A protein surface that mixes greasy and charged groups poses an awkward problem: a binder has to cover the nonpolar parts without burying a charge that has no partner. This site, on a DUF433 domain-containing protein from Pseudomonadota, has valines, prolines and aromatic rings close to acids and glutamines. The binder is a 126-residue nanobody (VHH). All the structures and outcomes here are model predictions, not experimental results.

Target sequence: MMSSAIRVQPVPFGVVPCFAGTQVPVKSMFDYLEAGETLDEYLEQYPSVTHTLAIKVLEDSRKSLLTN

Starting nanobody: DVQLVESGGGLVQAGGSLRVSCAASGRTRILKTTGWFRQAPGKEREFVAAIDLSDGSTYYADSVKGRFTISRDSAKNTVYLQMNSLKPEDTAVYYCAASLIPAALLGSNEGLYPYWGQGTQVTVSS

Numbering runs sequentially along each chain and follows no antibody scheme. Changes are always in the binder, which begins without a reliable pose on the target.

## Round 1: I30Y/N109H

With I30Y/N109H, predicted binding deteriorates relative to the starting design. The pair puts a bulky aromatic ring in CDR1 and swaps an amide for an imidazole in CDR3. Neither design docks convincingly, so contacts cannot explain the drop, and neither change can be blamed alone. Both are dropped.

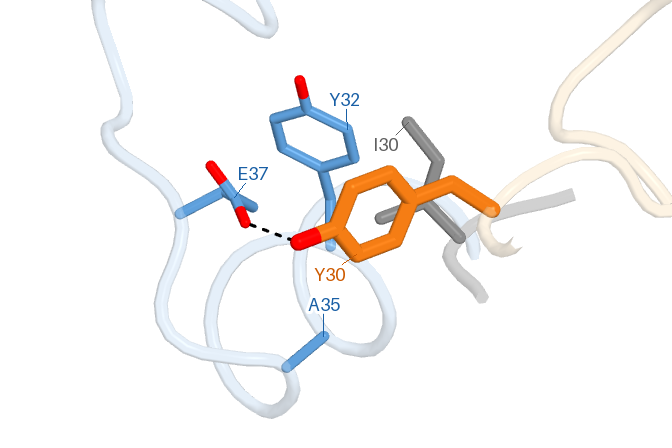
I30Y near target Y32, A35 and E37, with the old side chain in gray, the new one in orange and target residues in blue. These views use one predicted model apiece and draw its polar contacts as dashes; a bond that most other predictions lack is treated as absent in the text.

## Round 2: A104P

The A104P variant is predicted to bind about as tightly as the starting design. Proline restricts the backbone and could stiffen CDR3, but the binder still has no dependable placement. A104 stays.

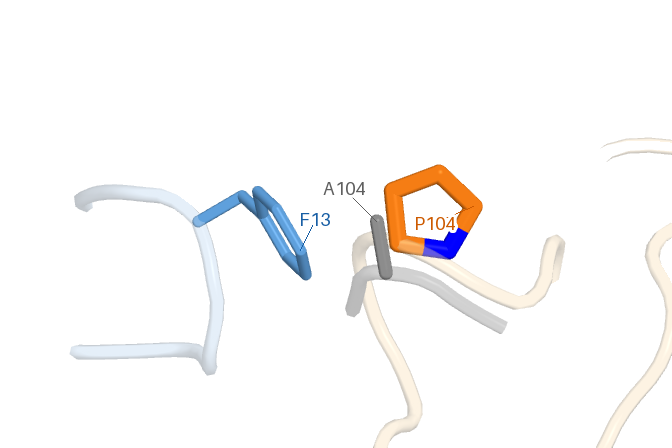
A104P beside target F13.

## Round 3: R27N

With R27N, the binder likely ranks alongside the starting design. A long, positive CDR1 side chain becomes short and neutral. With the pose unresolved in both, the tie says little about what this position prefers, and R27 stays.

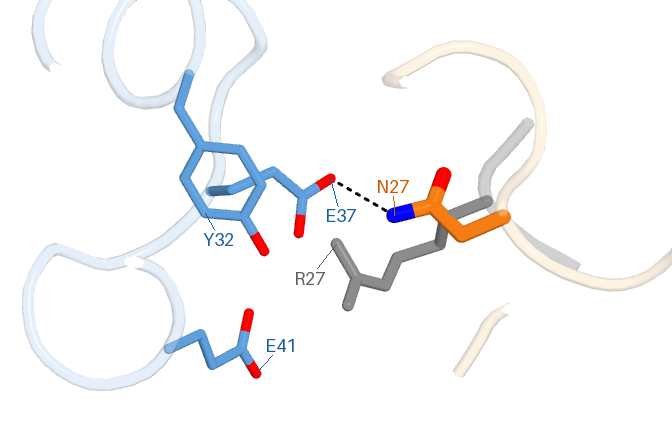
R27N with target Y32, E37 and E41.

## Round 4: Y115H

For Y115H, predicted binding improves over the starting design. A credible pose now appears, in which H115 in CDR3 packs against Q45 on a target helix and hydrogen-bonds to it. A compact polar ring is a reasonable partner for a glutamine amide, though there is no reliable tyrosine pose here for comparison. This becomes the best design so far.

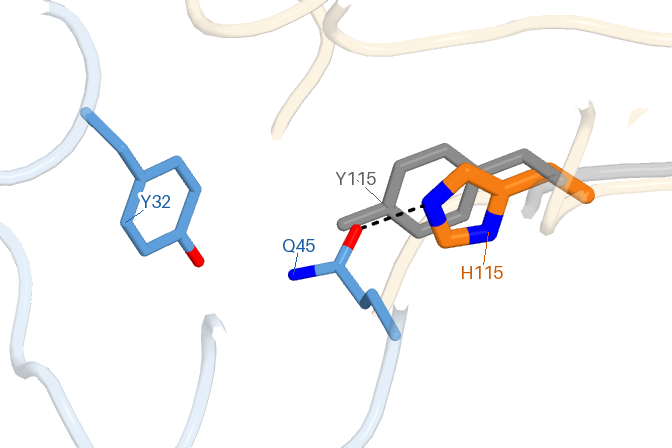
Y115H with target Y32 and Q45.

## Round 5: S99A/G107S

The S99A/G107S variant is predicted to bind more tightly than the best design so far. Both positions are in CDR3. S99 hydrogen-bonds to target Y46, whereas alanine only grazes it, and residue 107 brushes target P12 either way.

Elsewhere, the backbone of binder L100 gains a hydrogen bond to target S28, and binder A104 gains a backbone-to-backbone bond with target F13, while binder L112 loses its packing on target V24. The loop may be settling into a better position, but this round cannot separate the two changes. Both carry forward.

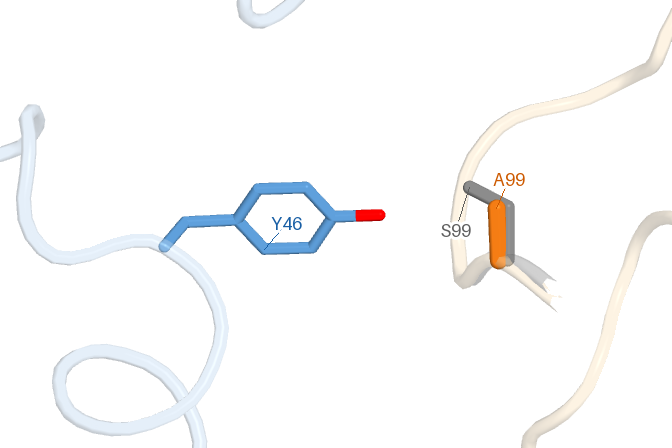
S99A beside target Y46.

## Round 6: L100E

With L100E, the binder likely ranks far below the best design so far. L100 in CDR3 packs among target Y32, Y42, Q45 and Y46, with its backbone hydrogen-bonded to target S28 and Y46. Glutamate leaves no trustworthy pose. Burying a carboxylate among those rings probably costs too much in lost hydration, so leucine stays.

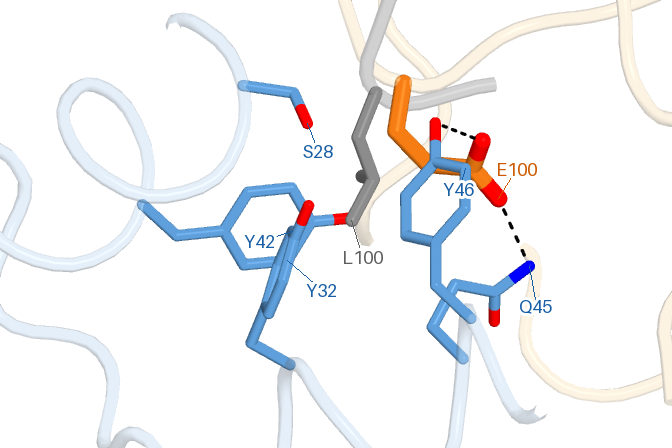
L100E with target S28, Y32, Y42, Q45 and Y46.

## Round 7: L112I

For L112I, predicted binding deteriorates sharply relative to the best design so far. L112 in CDR3 rests on target Q23 and makes a backbone hydrogen bond to target Y46, but the isoleucine variant no longer docks reliably. The two side chains are isomers, which points to shape: isoleucine branches next to the backbone and may disturb the local conformation. L112 stays.

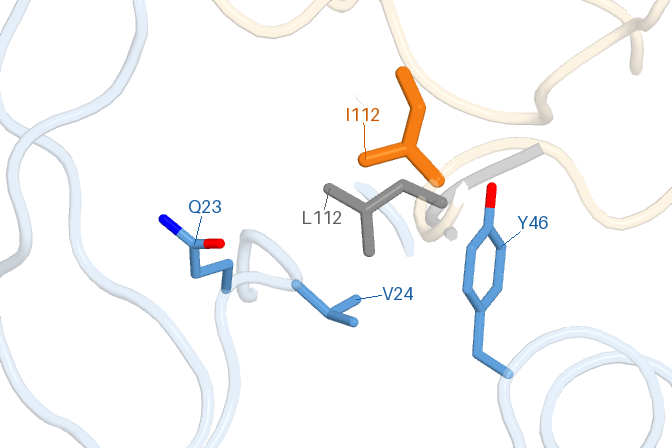
L112I, laid onto the earlier design's pose, with target Q23, V24 and Y46.

## Round 8: Y59D

The Y59D variant is predicted to bind less tightly than the best design so far. Y59 in CDR2 packs against F13 on a target loop, while aspartate makes no lasting contact. Binder A104 also loses its backbone bond to F13, although binder L112 regains target V24. A short acid is presumably poor cover for a phenyl ring, and Y59 stays.

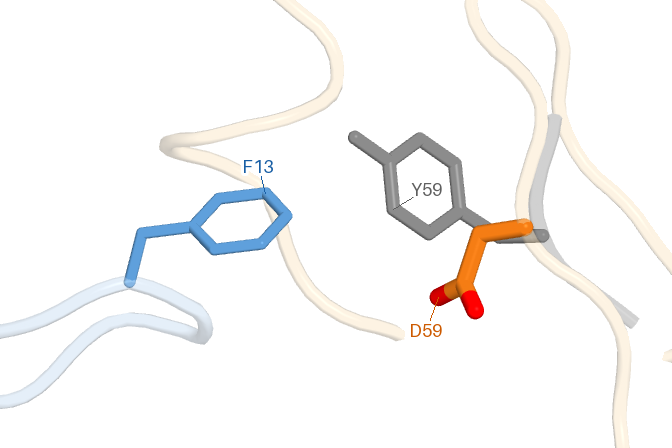
Y59D beside target F13.

## Round 9: R27M

With R27M, the binder likely ranks below the best design so far. R27 hydrogen-bonds to target Y32 and forms salt bridges with target E37 and E41, whereas methionine merely packs on E37. Binder I30 also loses E37, and binder K32 ends up near the like charge of target K27, though binder L105 picks up target V16.

The lost charge pairing is a plausible cause. Neutral asparagine shows no such cost in round 3, but that design has no settled interface to lose. R27 stays.

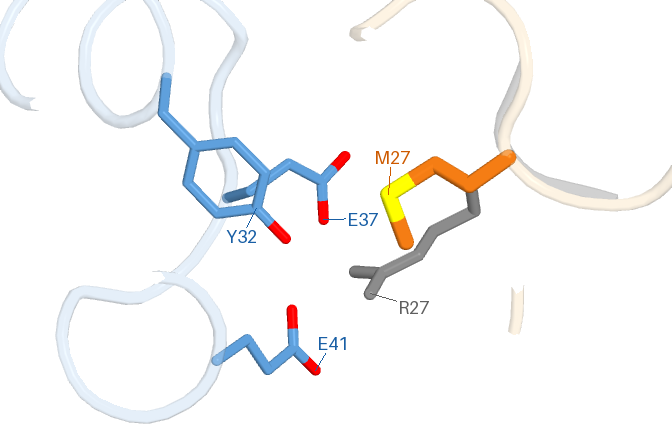
R27M with target Y32, E37 and E41.

## Round 10: L106F

For L106F, predicted binding deteriorates relative to the best design so far. L106 in CDR3 only skims target P12, and phenylalanine does find packing on target P25. However, binder Y59 comes off target F13, and the backbone bonds from binder L100 to target S28 and binder A104 to target F13 disappear. The larger ring seems to gain its contact by displacing the loop, so L106 stays.

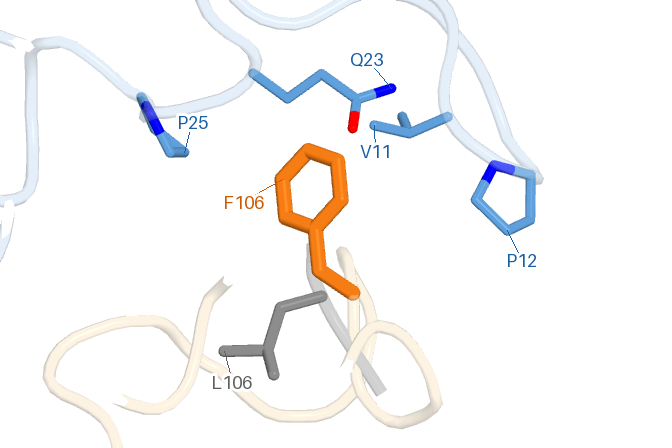
L106F with target V11, P12, Q23 and P25.

## Round 11: L105E

The L105E variant is predicted to bind more tightly than the best design so far. This CDR3 residue moves from packing on target P25 to packing on V11 and the strand residue V16, while binder L100 loses its bond to target S28.

No salt bridge accounts for the gain. Glutamate may lay its methylenes against the valines and keep its charge in water, but that is only an inference. E105 carries forward.

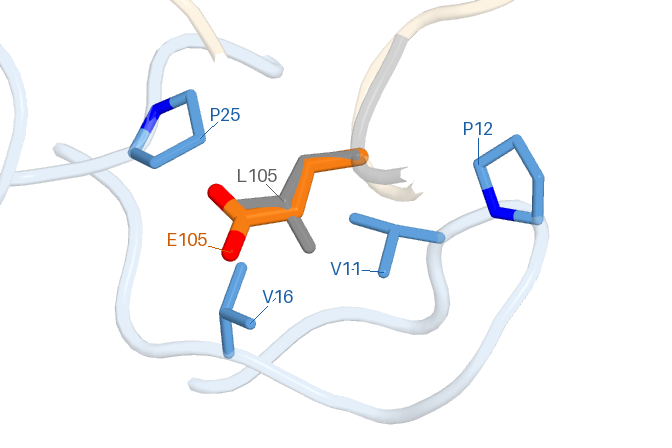
L105E with target V11, P12, V16 and P25.

## Round 12: I101M

With I101M, the binder likely ranks far below the best design so far. I101 in CDR3 packs against target P25 and Y46, and with methionine the pose becomes uncertain. Both residues are hydrophobic, so the spot probably needs isoleucine's compact, branched shape more than a long, flexible chain. I101 stays.

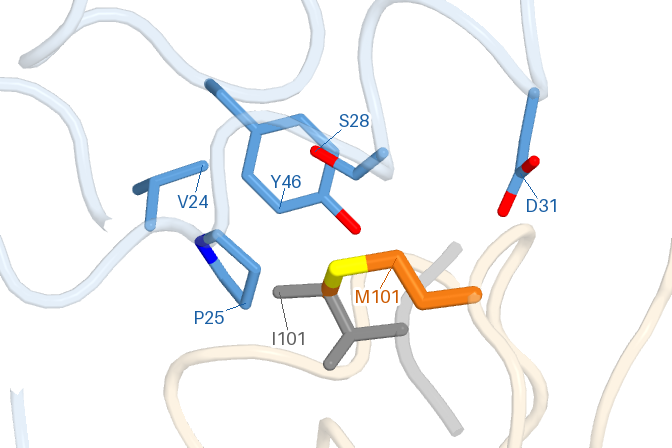
I101M with target V24, P25, S28, D31 and Y46.

## Round 13: A99S/H115Y

For A99S/H115Y, predicted binding deteriorates steeply relative to the best design so far. These changes restore two starting residues in CDR3. S99 recovers its hydrogen bond to target Y46, and Y115 packs on and bonds to target Q45 just as histidine does. Meanwhile, binder L100 loses its packing on Q45 and binder E105 loses target V11.

Those differences hardly explain so large a drop. The result agrees with rounds 4 and 5 but cannot apportion the loss between the changes. A99 and H115 stay.

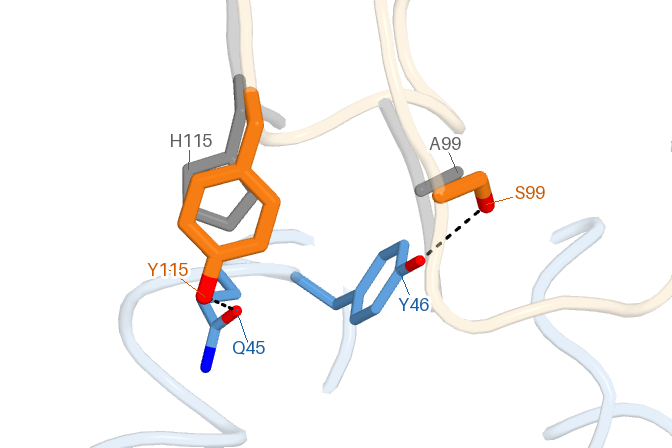
H115Y and A99S with target Q45 and Y46.

## Round 14: I30T

The I30T variant is predicted to bind more tightly than the best design so far. Both residues pack against target Y32 and E37 from CDR1, so the contacts do not reveal why. Threonine keeps the branched shape while being smaller and more polar, which may suit a spot beside a carboxylate. T30 carries forward.

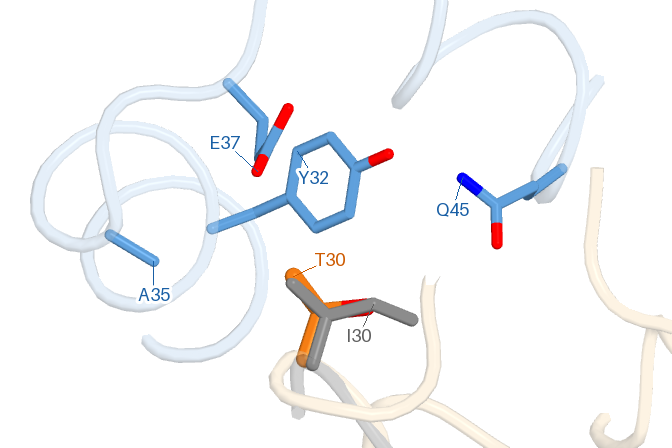
I30T with target Y32, A35, E37 and Q45.

## Round 15: E105P

With E105P, the binder likely ranks below the best design so far. Glutamate packs on target V16, while proline makes only glancing contact with target V11 and P25. Binder N109 gains a hydrogen bond to target Q23, but binder A104 loses its backbone bond to target F13. Proline probably lacks the reach and may also distort the neighboring backbone. E105 stays.

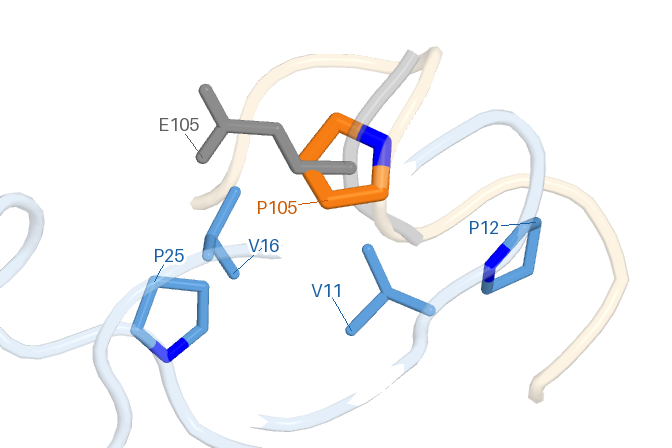
E105P with target V11, P12, V16 and P25.

## Round 16: S107G

For S107G, predicted binding is essentially unchanged from the best design so far. Serine brushes target P12 and Q23, and glycine brushes P12 alone. This reversal isolates half of round 5 and suggests that S99A supplies that gain, although the surrounding sequence now differs. S107 stays.

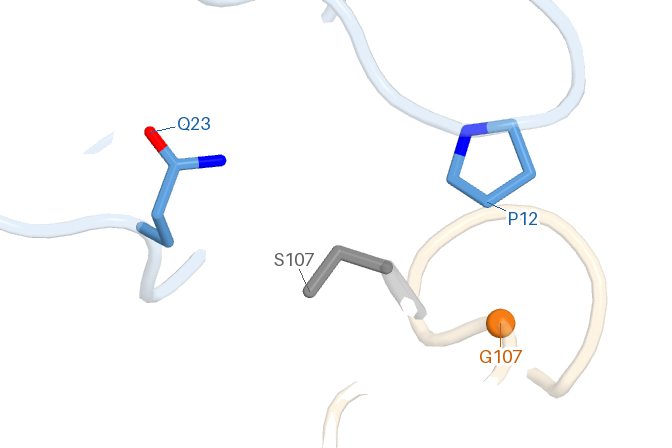
S107G with target P12 and Q23.

## Round 17: P114L

The P114L variant is predicted to bind far less tightly than the best design so far. P114 in CDR3 packs on target Q45 and Y46, and leucine leaves the binder without a convincing placement. Proline may both fit against these residues and hold the backbone in shape between binder L112 and H115. P114 stays.

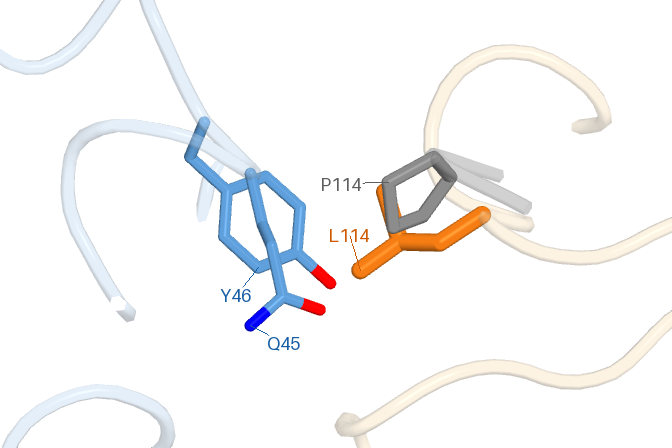
P114L with target Q45 and Y46.

## Round 18: A104P

With A104P, the binder likely ranks alongside the best design so far. Unlike in round 2, there is now a pose to inspect. Both residues pack on target F13 and hydrogen-bond to its backbone. Proline has no amide hydrogen, so its bond must use the carbonyl, which may be why the swap is tolerated. A104 stays.

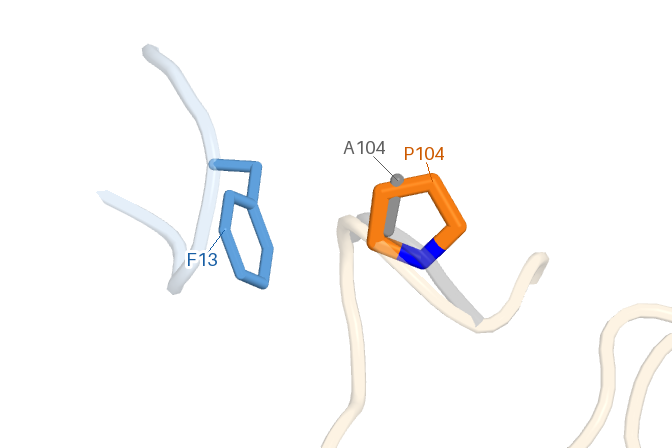
A104P against target F13.

## Round 19: E105G

For E105G, predicted binding deteriorates relative to the best design so far. Glycine gives up the packing on target V16 and only skims V11 and P12. As with proline, binder N109 gains a bond to target Q23, apparently without making up the loss. Together, the variants at 105 suggest that a long side chain with a polar tip suits this position. E105 stays.

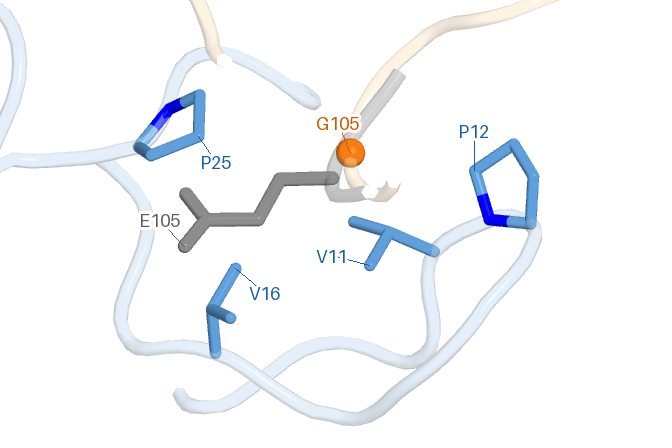
E105G with target V11, P12, V16 and P25.

## What this target wants

The best design overall comes from round 14 and carries I30T/S99A/L105E/G107S/Y115H. It is predicted to bind far better than the starting nanobody, with a confidently modelled interface.

Final sequence: DVQLVESGGGLVQAGGSLRVSCAASGRTRTLKTTGWFRQAPGKEREFVAAIDLSDGSTYYADSVKGRFTISRDSAKNTVYLQMNSLKPEDTAVYYCAAALIPAAELSSNEGLYPHWGQGTQVTVSS

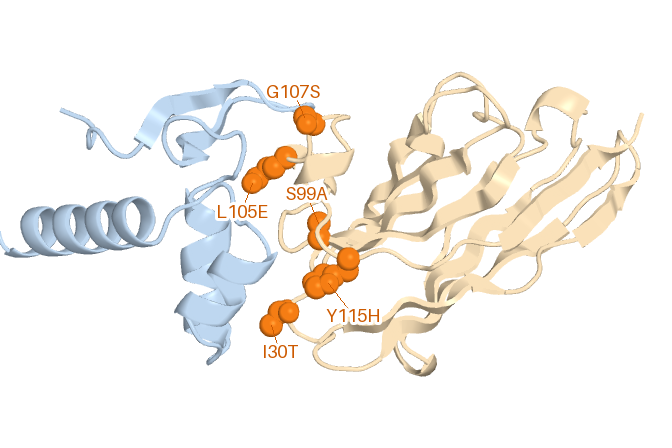
The whole final complex, with the target in pale blue, the binder in pale orange and side chains that differ from the start as orange spheres.

The predictions favor a closely fitted, mostly nonpolar CDR3 core around target Y46. That means leucine at 100 among the target's tyrosines, isoleucine at 101 against target P25, leucine at 112 on target Q23, and proline at 114 over target Q45 and Y46. Histidine is preferred at 115 beside Q45, and probably alanine at 99.

At the target's F13 loop and nearby strand, they favor an aromatic ring at binder 59, alanine or proline at 104, and glutamate at 105 reaching target V16. Position 107 accepts serine or glycine.

Along the acidic edge, they favor arginine at binder 27, pairing with target E37 and E41, and a small polar threonine at 30. The final model also pairs binder R29 with target E37 and binder K32 with target D31, though neither position is varied here.

The predictions argue against an acid at 100 or 59, losing the charge at 27, extra bulk at 106, and proline or glycine at 105. They also warn against treating hydrophobic residues as interchangeable: at 101, 112 and 114, swapping one for another is enough to lose the modelled pose.